Student: The target is a glycosyltransferase, with this sequence: MKVSIVVPCFNEEKTVPLFFDEVEKFKGAHEFEYLFIDDGSKDGTLAAIKKLAAAYPYVRFVSFSRNFGKEAALYAGLQASTGDLVTVMDVDLQDPPELLPEMINR

The starting binder is a nanobody, numbered sequentially along its chain: QVQLVESGGGLVQAGGSLRLACIASGRTNIIQAIAWFRQAPGKEREFVAAISWISDSTYYGESVKGRFTISRDNAKNTVYLQMNRLKPEDTAVYFCAANVYLSSDYGSEDYYLFWGQGTQVTVSS

Computed backbone of the complex, before any changes:
């Protein structure tokens, strides 16, 4: 089963790699597709995303030329996603990643 | 990406029952929860009920708890709201809405990205 995880990001350069490392623990036997949406960040967020995408072929991204807001980022990520299941997670892990196995097993 | 169409609204006498349906179409694999909200003229939109795809849990606003039941039929991508013992204060436009977040406060409209156009429910005394 392929799971798409849409992650809107704005000025989250330190959080992006932490998010990836934590969520990867819940991958199990499933295929993950990460869709990071850089909403016109001014820090190293896009660079952090690009580093992950270079290392992991299942990490994809969209980058806006300026901040358009979280809703626009969500629409873009949802439209680009190709998974059998799709969900949105905030990059700061306010959504506990432990819920991913529960969603997948439904 | 997700389209939601409500049906089942109408005029009903106080004490009566009505069943609303919310039919989801388009890219329904992104849905994590469906909720009903309602809005009476001149009032803010009010949470009515929600059902989670993750836990199958149901949630109700205090004013409808014990009278309304939310359920779903996954084969038809349809969520139902059974409304019993209707009161004039239940008169409102009822909207269904879809949540795409892995976890959310199901009663907060800020978590619902996709909305139907609404169906009118009128309860006469």
């Amino acid at each position: 089963m392929k799971v798409s995880i849409v992650v809107p990001c704005f000025n989250e350069e330190k959080t992006v790699p932490l998010f990836f490392d934590e969520v990867e623990k819940f991958k199990g036997a499933h295929e993950f597709e990460y869709l990071f949406i850089d909403d016109g960040s001014k820090d190293g967020t896009l660079a952090a995303i690009k580093k992950l995408a270079a290392a992991y072929p299942y990490v994809r991204f969209v980058s806006f030329s300026r901040n358009f807001g979280k809703e626009a980022a969500l629409y873009a990520g949802l439209q680009a996603s190709t998974g059998d299941l799709v969900t949105v997670m905030d990059v700061d892990l306010q959504d506990p990643p432990e819920l991913l196995p529960e969603m997948i097993n439904r | 990406q997700v389209q939601l169409v409500e049906s089942g609204g109408g005029l009903v006498q106080a004490g009566g029952s009505l069943r609303l349906a919310c039919i989801a179409s388009g890219r329904t694999n992104i849905i994590q929860a469906i909720a009903w909200f309602r809005q009476a003229p001149g009032k803010e939109r009010e949470f009515v009920a929600a059902i989670s795809w993750i836990s199958d849990s149901t949630y109700y606003g205090e004013s409808v708890k014990g009278r309304f039941t939310i359920s779903r039929d996954n084969a038809k991508n349809t969520v139902y709201l059974q409304m019993n013992r209707l009161k004039p204060e239940d008169t409102a436009v009822y909207f269904c809405a879809a949540n795409v977040y892995l976890s959310s406060d199901y009663g907060s409209e800020d978590y619902y990205l996709f909305w139907g156009q609404g169906t009118q429910v009128t309860v006469s005394s």

How does it sit?

Tutor: Structures and binding outcomes here are all predicted, not measured. The binder's CDR3 residues Val100 and Leu102 pair backbone to backbone with the target's Val88, on a strand. CDR1 reaches the start of that strand and the preceding loop, while CDR2 meets the target's Met103 and Arg106. We compare each variant with the parent, the best design so far.

Student: The binder's Leu113 packs on the target's helix at Glu71 and Tyr75. What does L113M do?

Tutor: The prediction is essentially unchanged, so the parent stays. Methionine lies on the target's Leu74, Tyr75 and Leu78, apparently an even exchange of hydrophobic side chains.

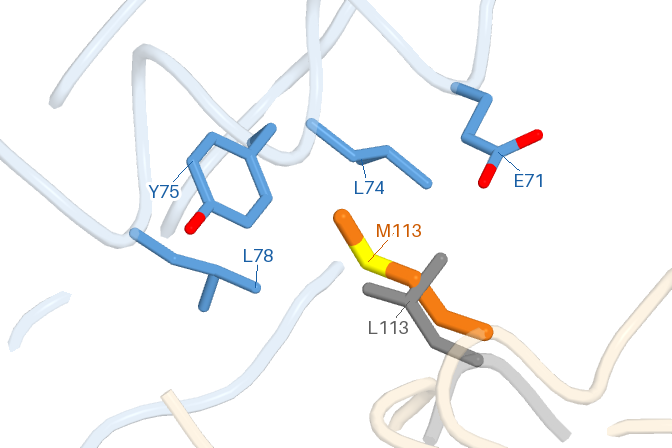
L113M beside the target's Glu71, Leu74, Tyr75 and Leu78, with the old side chain gray, the new one orange and target residues blue. The close-ups each come from a single predicted structure, whose polar contacts are dashed; the description keeps to bonds found in a majority of the models.

Student: What about R27H, N29K, I54N and V100I together? The old residues hydrogen-bond to the target's Leu78 and Ser81, bond to its Asp84 backbone, pack on its Glu102 and Met103, and pair with its Val88, respectively.

Tutor: They give a predicted loss. No reliable pose emerges, and no single substitution can be blamed.

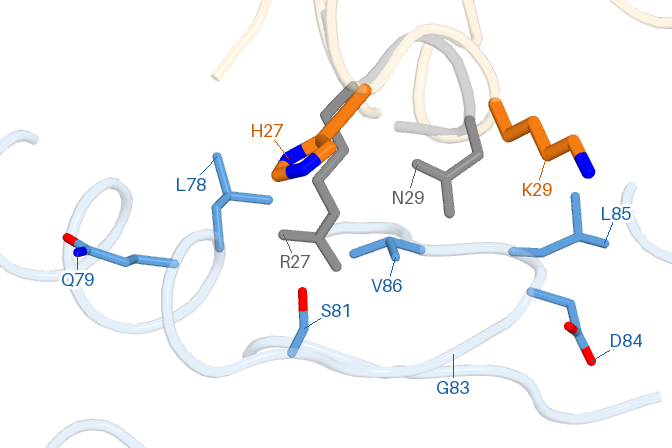
R27H and N29K, overlaid on the parent's pose near the target's Leu78, Ser81 and Asp84.

Student: And I54D alone, where CDR2 packs on the target's Glu102 and Met103?

Tutor: A predicted loss, with the binder's placement uncertain. Aspartate probably suits neither neighbor, being charged against methionine and repelled by glutamate.

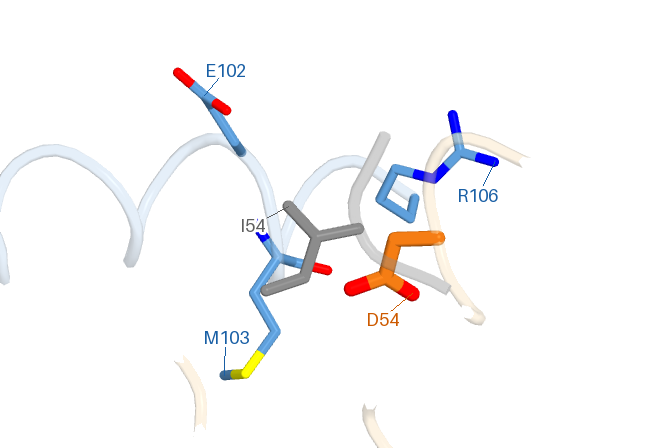
I54D, overlaid on the parent's pose by the target's Glu102, Met103 and Arg106.

Student: In CDR1, Arg27 hydrogen-bonds to the target's Ser81 and Leu78 backbone. How does R27Y fare?

Tutor: It brings a predicted loss and no dependable pose. Tyrosine presumably cannot reproduce the bonds from arginine's flexible reach and multiple donors.

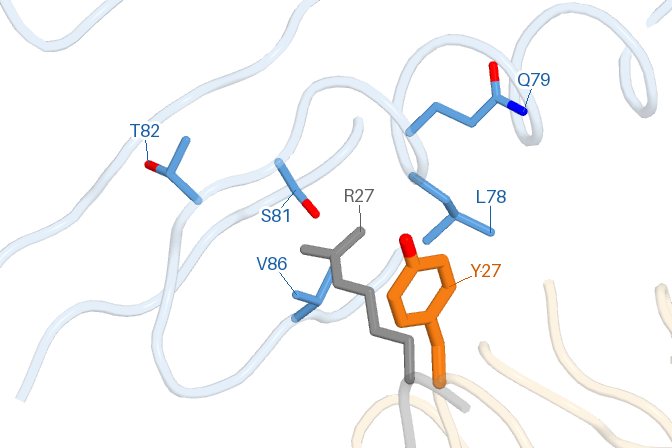
R27Y near the target's Leu78, Gln79 and Ser81.

Student: Take I54V, D56E and L113F. Ile54 packs on the target's Glu102 and Met103, Asp56 forms a salt bridge with its Arg106, and Leu113 touches its Glu71 and Tyr75.

Tutor: Predicted binding holds level, and the parent stays. Valine keeps the packing, glutamate keeps the bridge, and phenylalanine adds the target's Leu74 and Leu78. Each preserves the old chemistry, which may explain the tie.

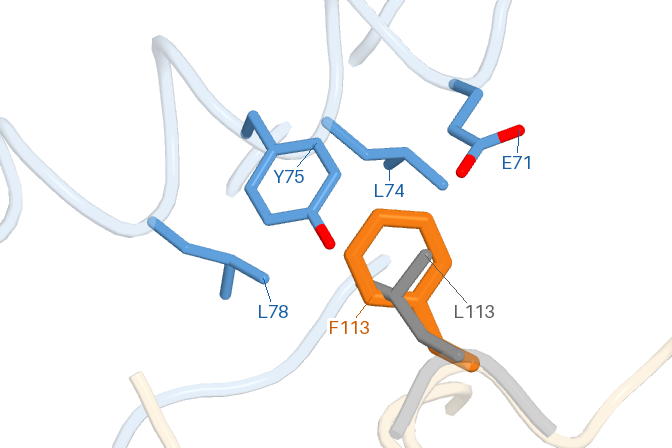
L113F with the target's Glu71, Leu74, Tyr75 and Leu78.

Student: Now R27K, S103A, L113R and F114L? Arg27 bonds to the target's Leu78 and Ser81, Ser103 grazes its Asp95 and Leu99, and Leu113 and Phe114 share its Tyr75.

Tutor: The set is a predicted loss, without a trustworthy pose. Weaker hydrogen bonding at 27 or charge at 113 could contribute, but neither is isolated.

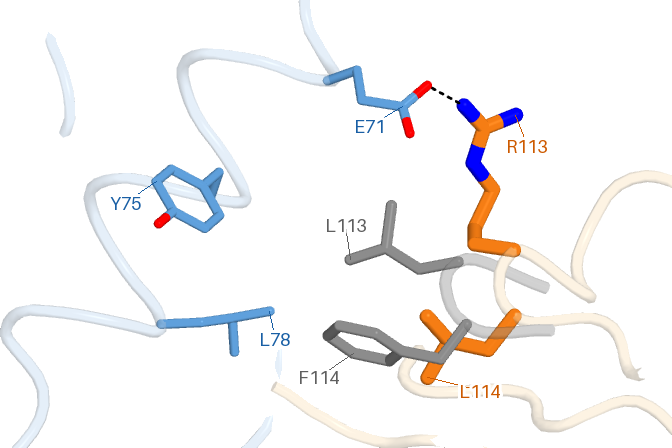
L113R and F114L near the target's Glu71, Tyr75 and Leu78.

Student: The binder's Leu102 nestles among the target's Thr87, Met89, Leu99, Leu100 and Met103. What happens with L102Y?

Tutor: A loss is predicted, and the docking becomes uncertain. That largely hydrophobic pocket may be too tight for a ring with a polar tip.

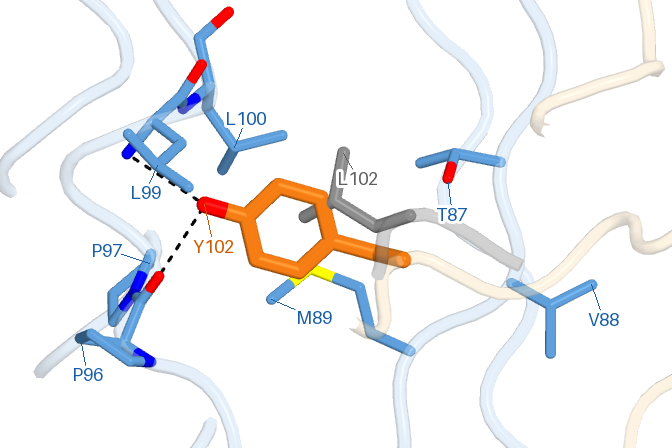
L102Y among the target's Thr87, Met89, Leu99 and Leu100.

Student: Gln32 in CDR1 bonds to the target's Val86 backbone and packs on its Met103. What about Q32H?

Tutor: That is a large predicted gain, and it becomes the parent. Histidine keeps both contacts and adds packing and a hydrogen bond with the target's Thr87. Its compact ring plausibly fills the space while still offering polar partners.

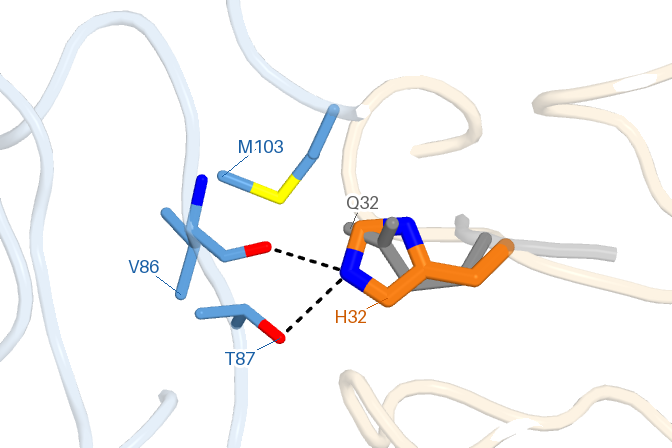
Q32H with the target's Val86, Thr87 and Met103.

Student: Leu113 now rests on the target's Glu71, Leu74 and Tyr75. And L113W?

Tutor: The predicted loss is large, leaving no credible pose. Methionine and phenylalanine are tolerated in earlier variants, so tryptophan may simply exceed the available room.

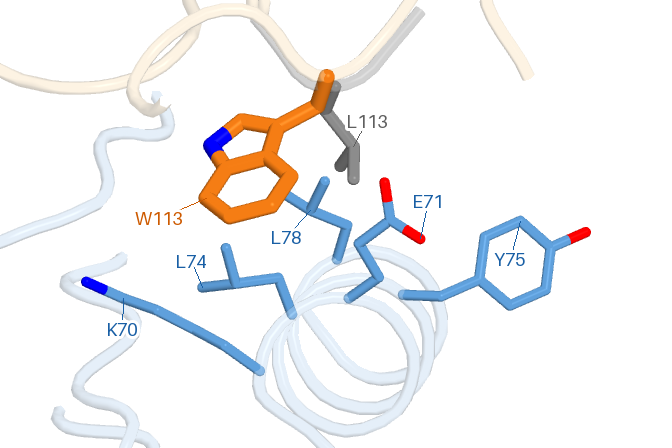
L113W by the target's Glu71, Leu74, Tyr75 and Leu78.

Student: Consider T28L, I30Q, Y111K and F114I. Thr28 has no lasting contact, Ile30 packs on the target's Leu78 and Val86, Tyr111 brushes its Gln94, and Phe114 lies on its Tyr75 and Leu78.

Tutor: Together they make a predicted gain, and all four carry forward. Leu28 stays free, Gln30 keeps the packing, and Ile114 only skims the target. Lys111 forms salt bridges with the target's Asp90 and Asp95, while the binder's Asn29 and Tyr101 gain hydrogen bonds. Charge pairing is a plausible reason, though the credit belongs to the set.

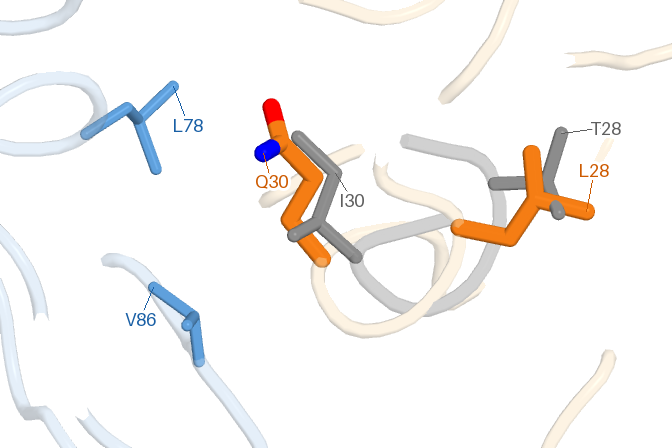
I30Q and T28L, with the target's Leu78 and Val86.

Student: How does L102Y go in this parent, where leucine fills the same pocket?

Tutor: It yields a predicted loss. Tyrosine touches the target's Leu99, Glu102 and Met103, but gives up packing on Thr87, Met89 and Leu100, and the backbone pairing with Val88. The ring seems to sit outside the pocket, disturbing the strand contact.

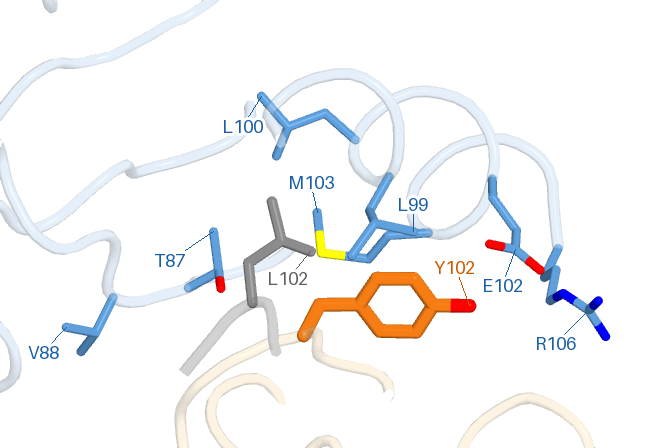
L102Y near the target's Thr87, Leu99, Glu102 and Met103.

Student: The binder's Ser103 now hydrogen-bonds to the target's Asp95. What does S103A do?

Tutor: No real change is predicted, so serine stays. Alanine only grazes the target's Asp95 and Leu99, suggesting that the bond is dispensable.

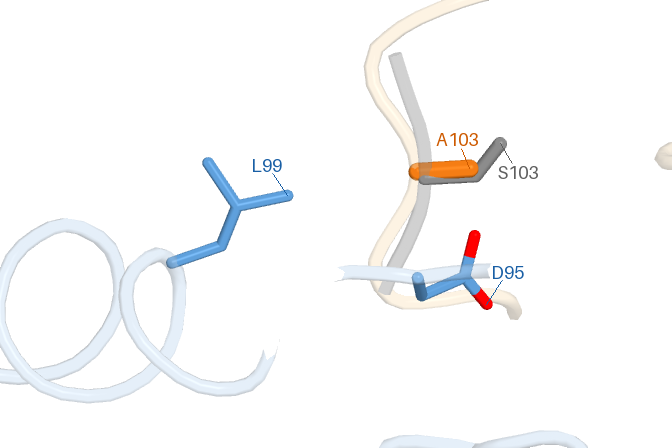
S103A beside the target's Asp95 and Leu99.

Student: And L102I, in the pocket lined by the target's Met89, Leu99 and Leu100?

Tutor: The prediction is a tie, and leucine remains. Isoleucine reproduces the packing and backbone bonds, so aliphatic character and size appear to matter more than branching.

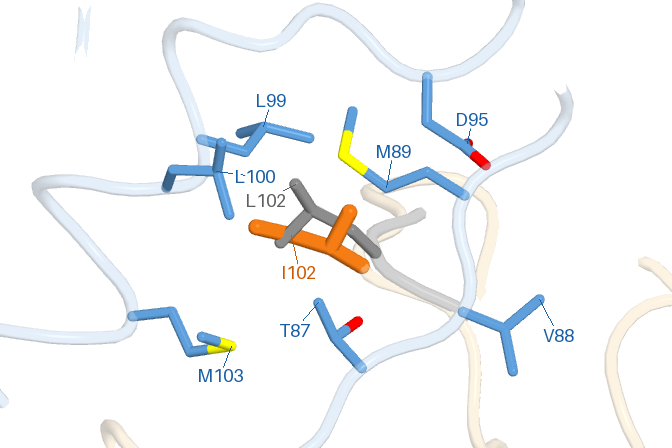
L102I among the target's Thr87, Met89, Leu99, Leu100 and Met103.

Student: What of W53N, Y101S and K111N? Trp53 has no stable contact, Tyr101 covers the target's Lys70, Leu74, Val88 and Asp90, and Lys111 bridges its Asp90 and Asp95.

Tutor: They produce a large predicted loss. Asn53 gains a backbone bond to the target's Arg106, but Ser101 touches only its Val88, and Asn111 loses both bridges. Stripping aromatic packing and charge pairing probably does the damage, in unknown shares.

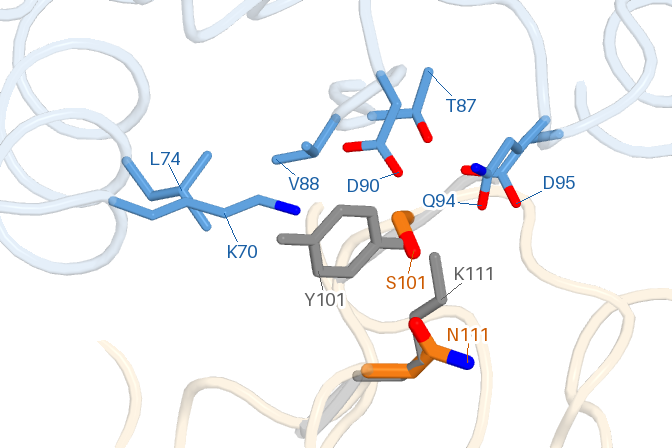
Y101S and K111N near the target's Lys70, Leu74, Val88, Asp90 and Asp95.

Student: Ser55 in CDR2 makes no regular contact with the target. What about S55G?

Tutor: It earns a predicted gain and joins the parent. Glycine stays out of contact too. The binder's Val100 gains a backbone bond to the target's Thr87, while Gln30 and Tyr101 each lose an interaction. The contacts don't explain this, though glycine might ease a turn.

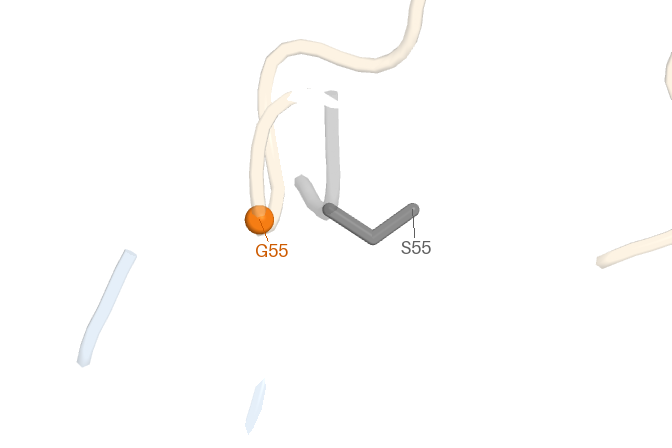
S55G, with no target residue near enough to draw.

Student: And I34M in CDR1, with N99S and D105S in CDR3? None of the old residues steadily touches the target.

Tutor: The result is a predicted gain, and all three are kept. They make no steady contacts either, but the binder's Val100 now packs on the target's Leu78, and Ser103 and Ser104 bond to its Asp95, while Lys111 loses the bridge to its Asp90. CDR3 may settle differently, with no one substitution identifiable as the cause.

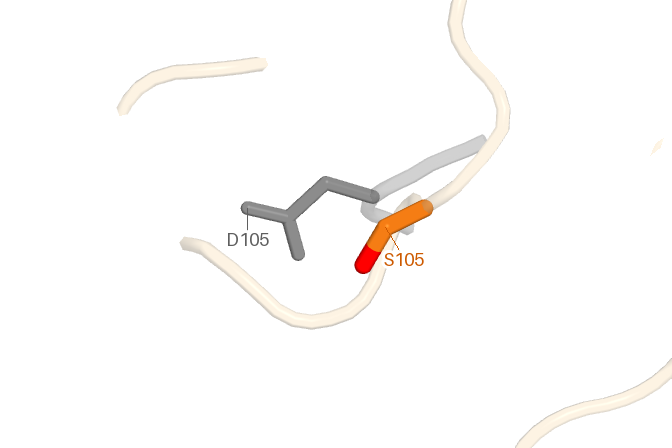
D105S, with no target residue within drawing range.

Student: Which design is best overall?

Tutor: That last variant, a large predicted gain over the start, with a confidently modelled interface: QVQLVESGGGLVQAGGSLRLACIASGRLNQIHAMAWFRQAPGKEREFVAAISWIGDSTYYGESVKGRFTISRDNAKNTVYLQMNRLKPEDTAVYFCAASVYLSSSYGSEDKYLIWGQGTQVTVSS

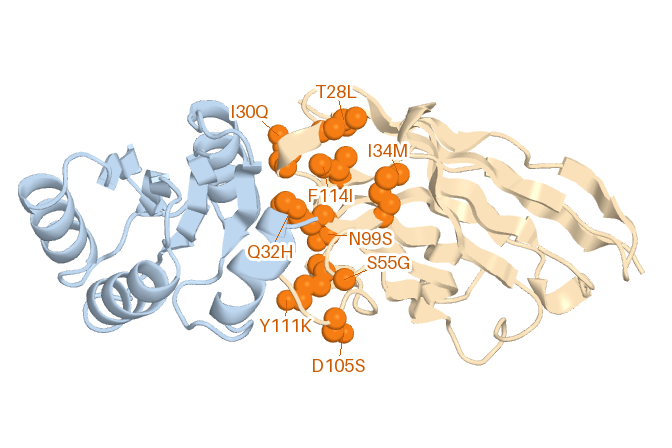
The final complex, with the target pale blue, the binder pale orange and side chains that differ from the start as orange spheres.

Student: So what does this target want from a binder?

Tutor: The predictions favor backbone pairing along the target's Val86 to Val88, through the binder's Asn29, Val100 and Leu102. Position 102 wants leucine or isoleucine for the hydrophobic pocket, and 32 favors histidine against the target's Thr87 and Met103. Around that core, they favor Arg27 for hydrogen bonding, a small hydrophobic residue at 54 and a medium one at 113. With less certainty, they support Tyr101 over the target's Leu74, and Lys111 by its Asp95. Away from the interface, Gly55 helps, as does the combination of Met34, Ser99 and Ser105. They disfavor tyrosine at 27 or 102, aspartate at 54, tryptophan at 113, and the variant that strips Trp53, Tyr101 and Lys111 together.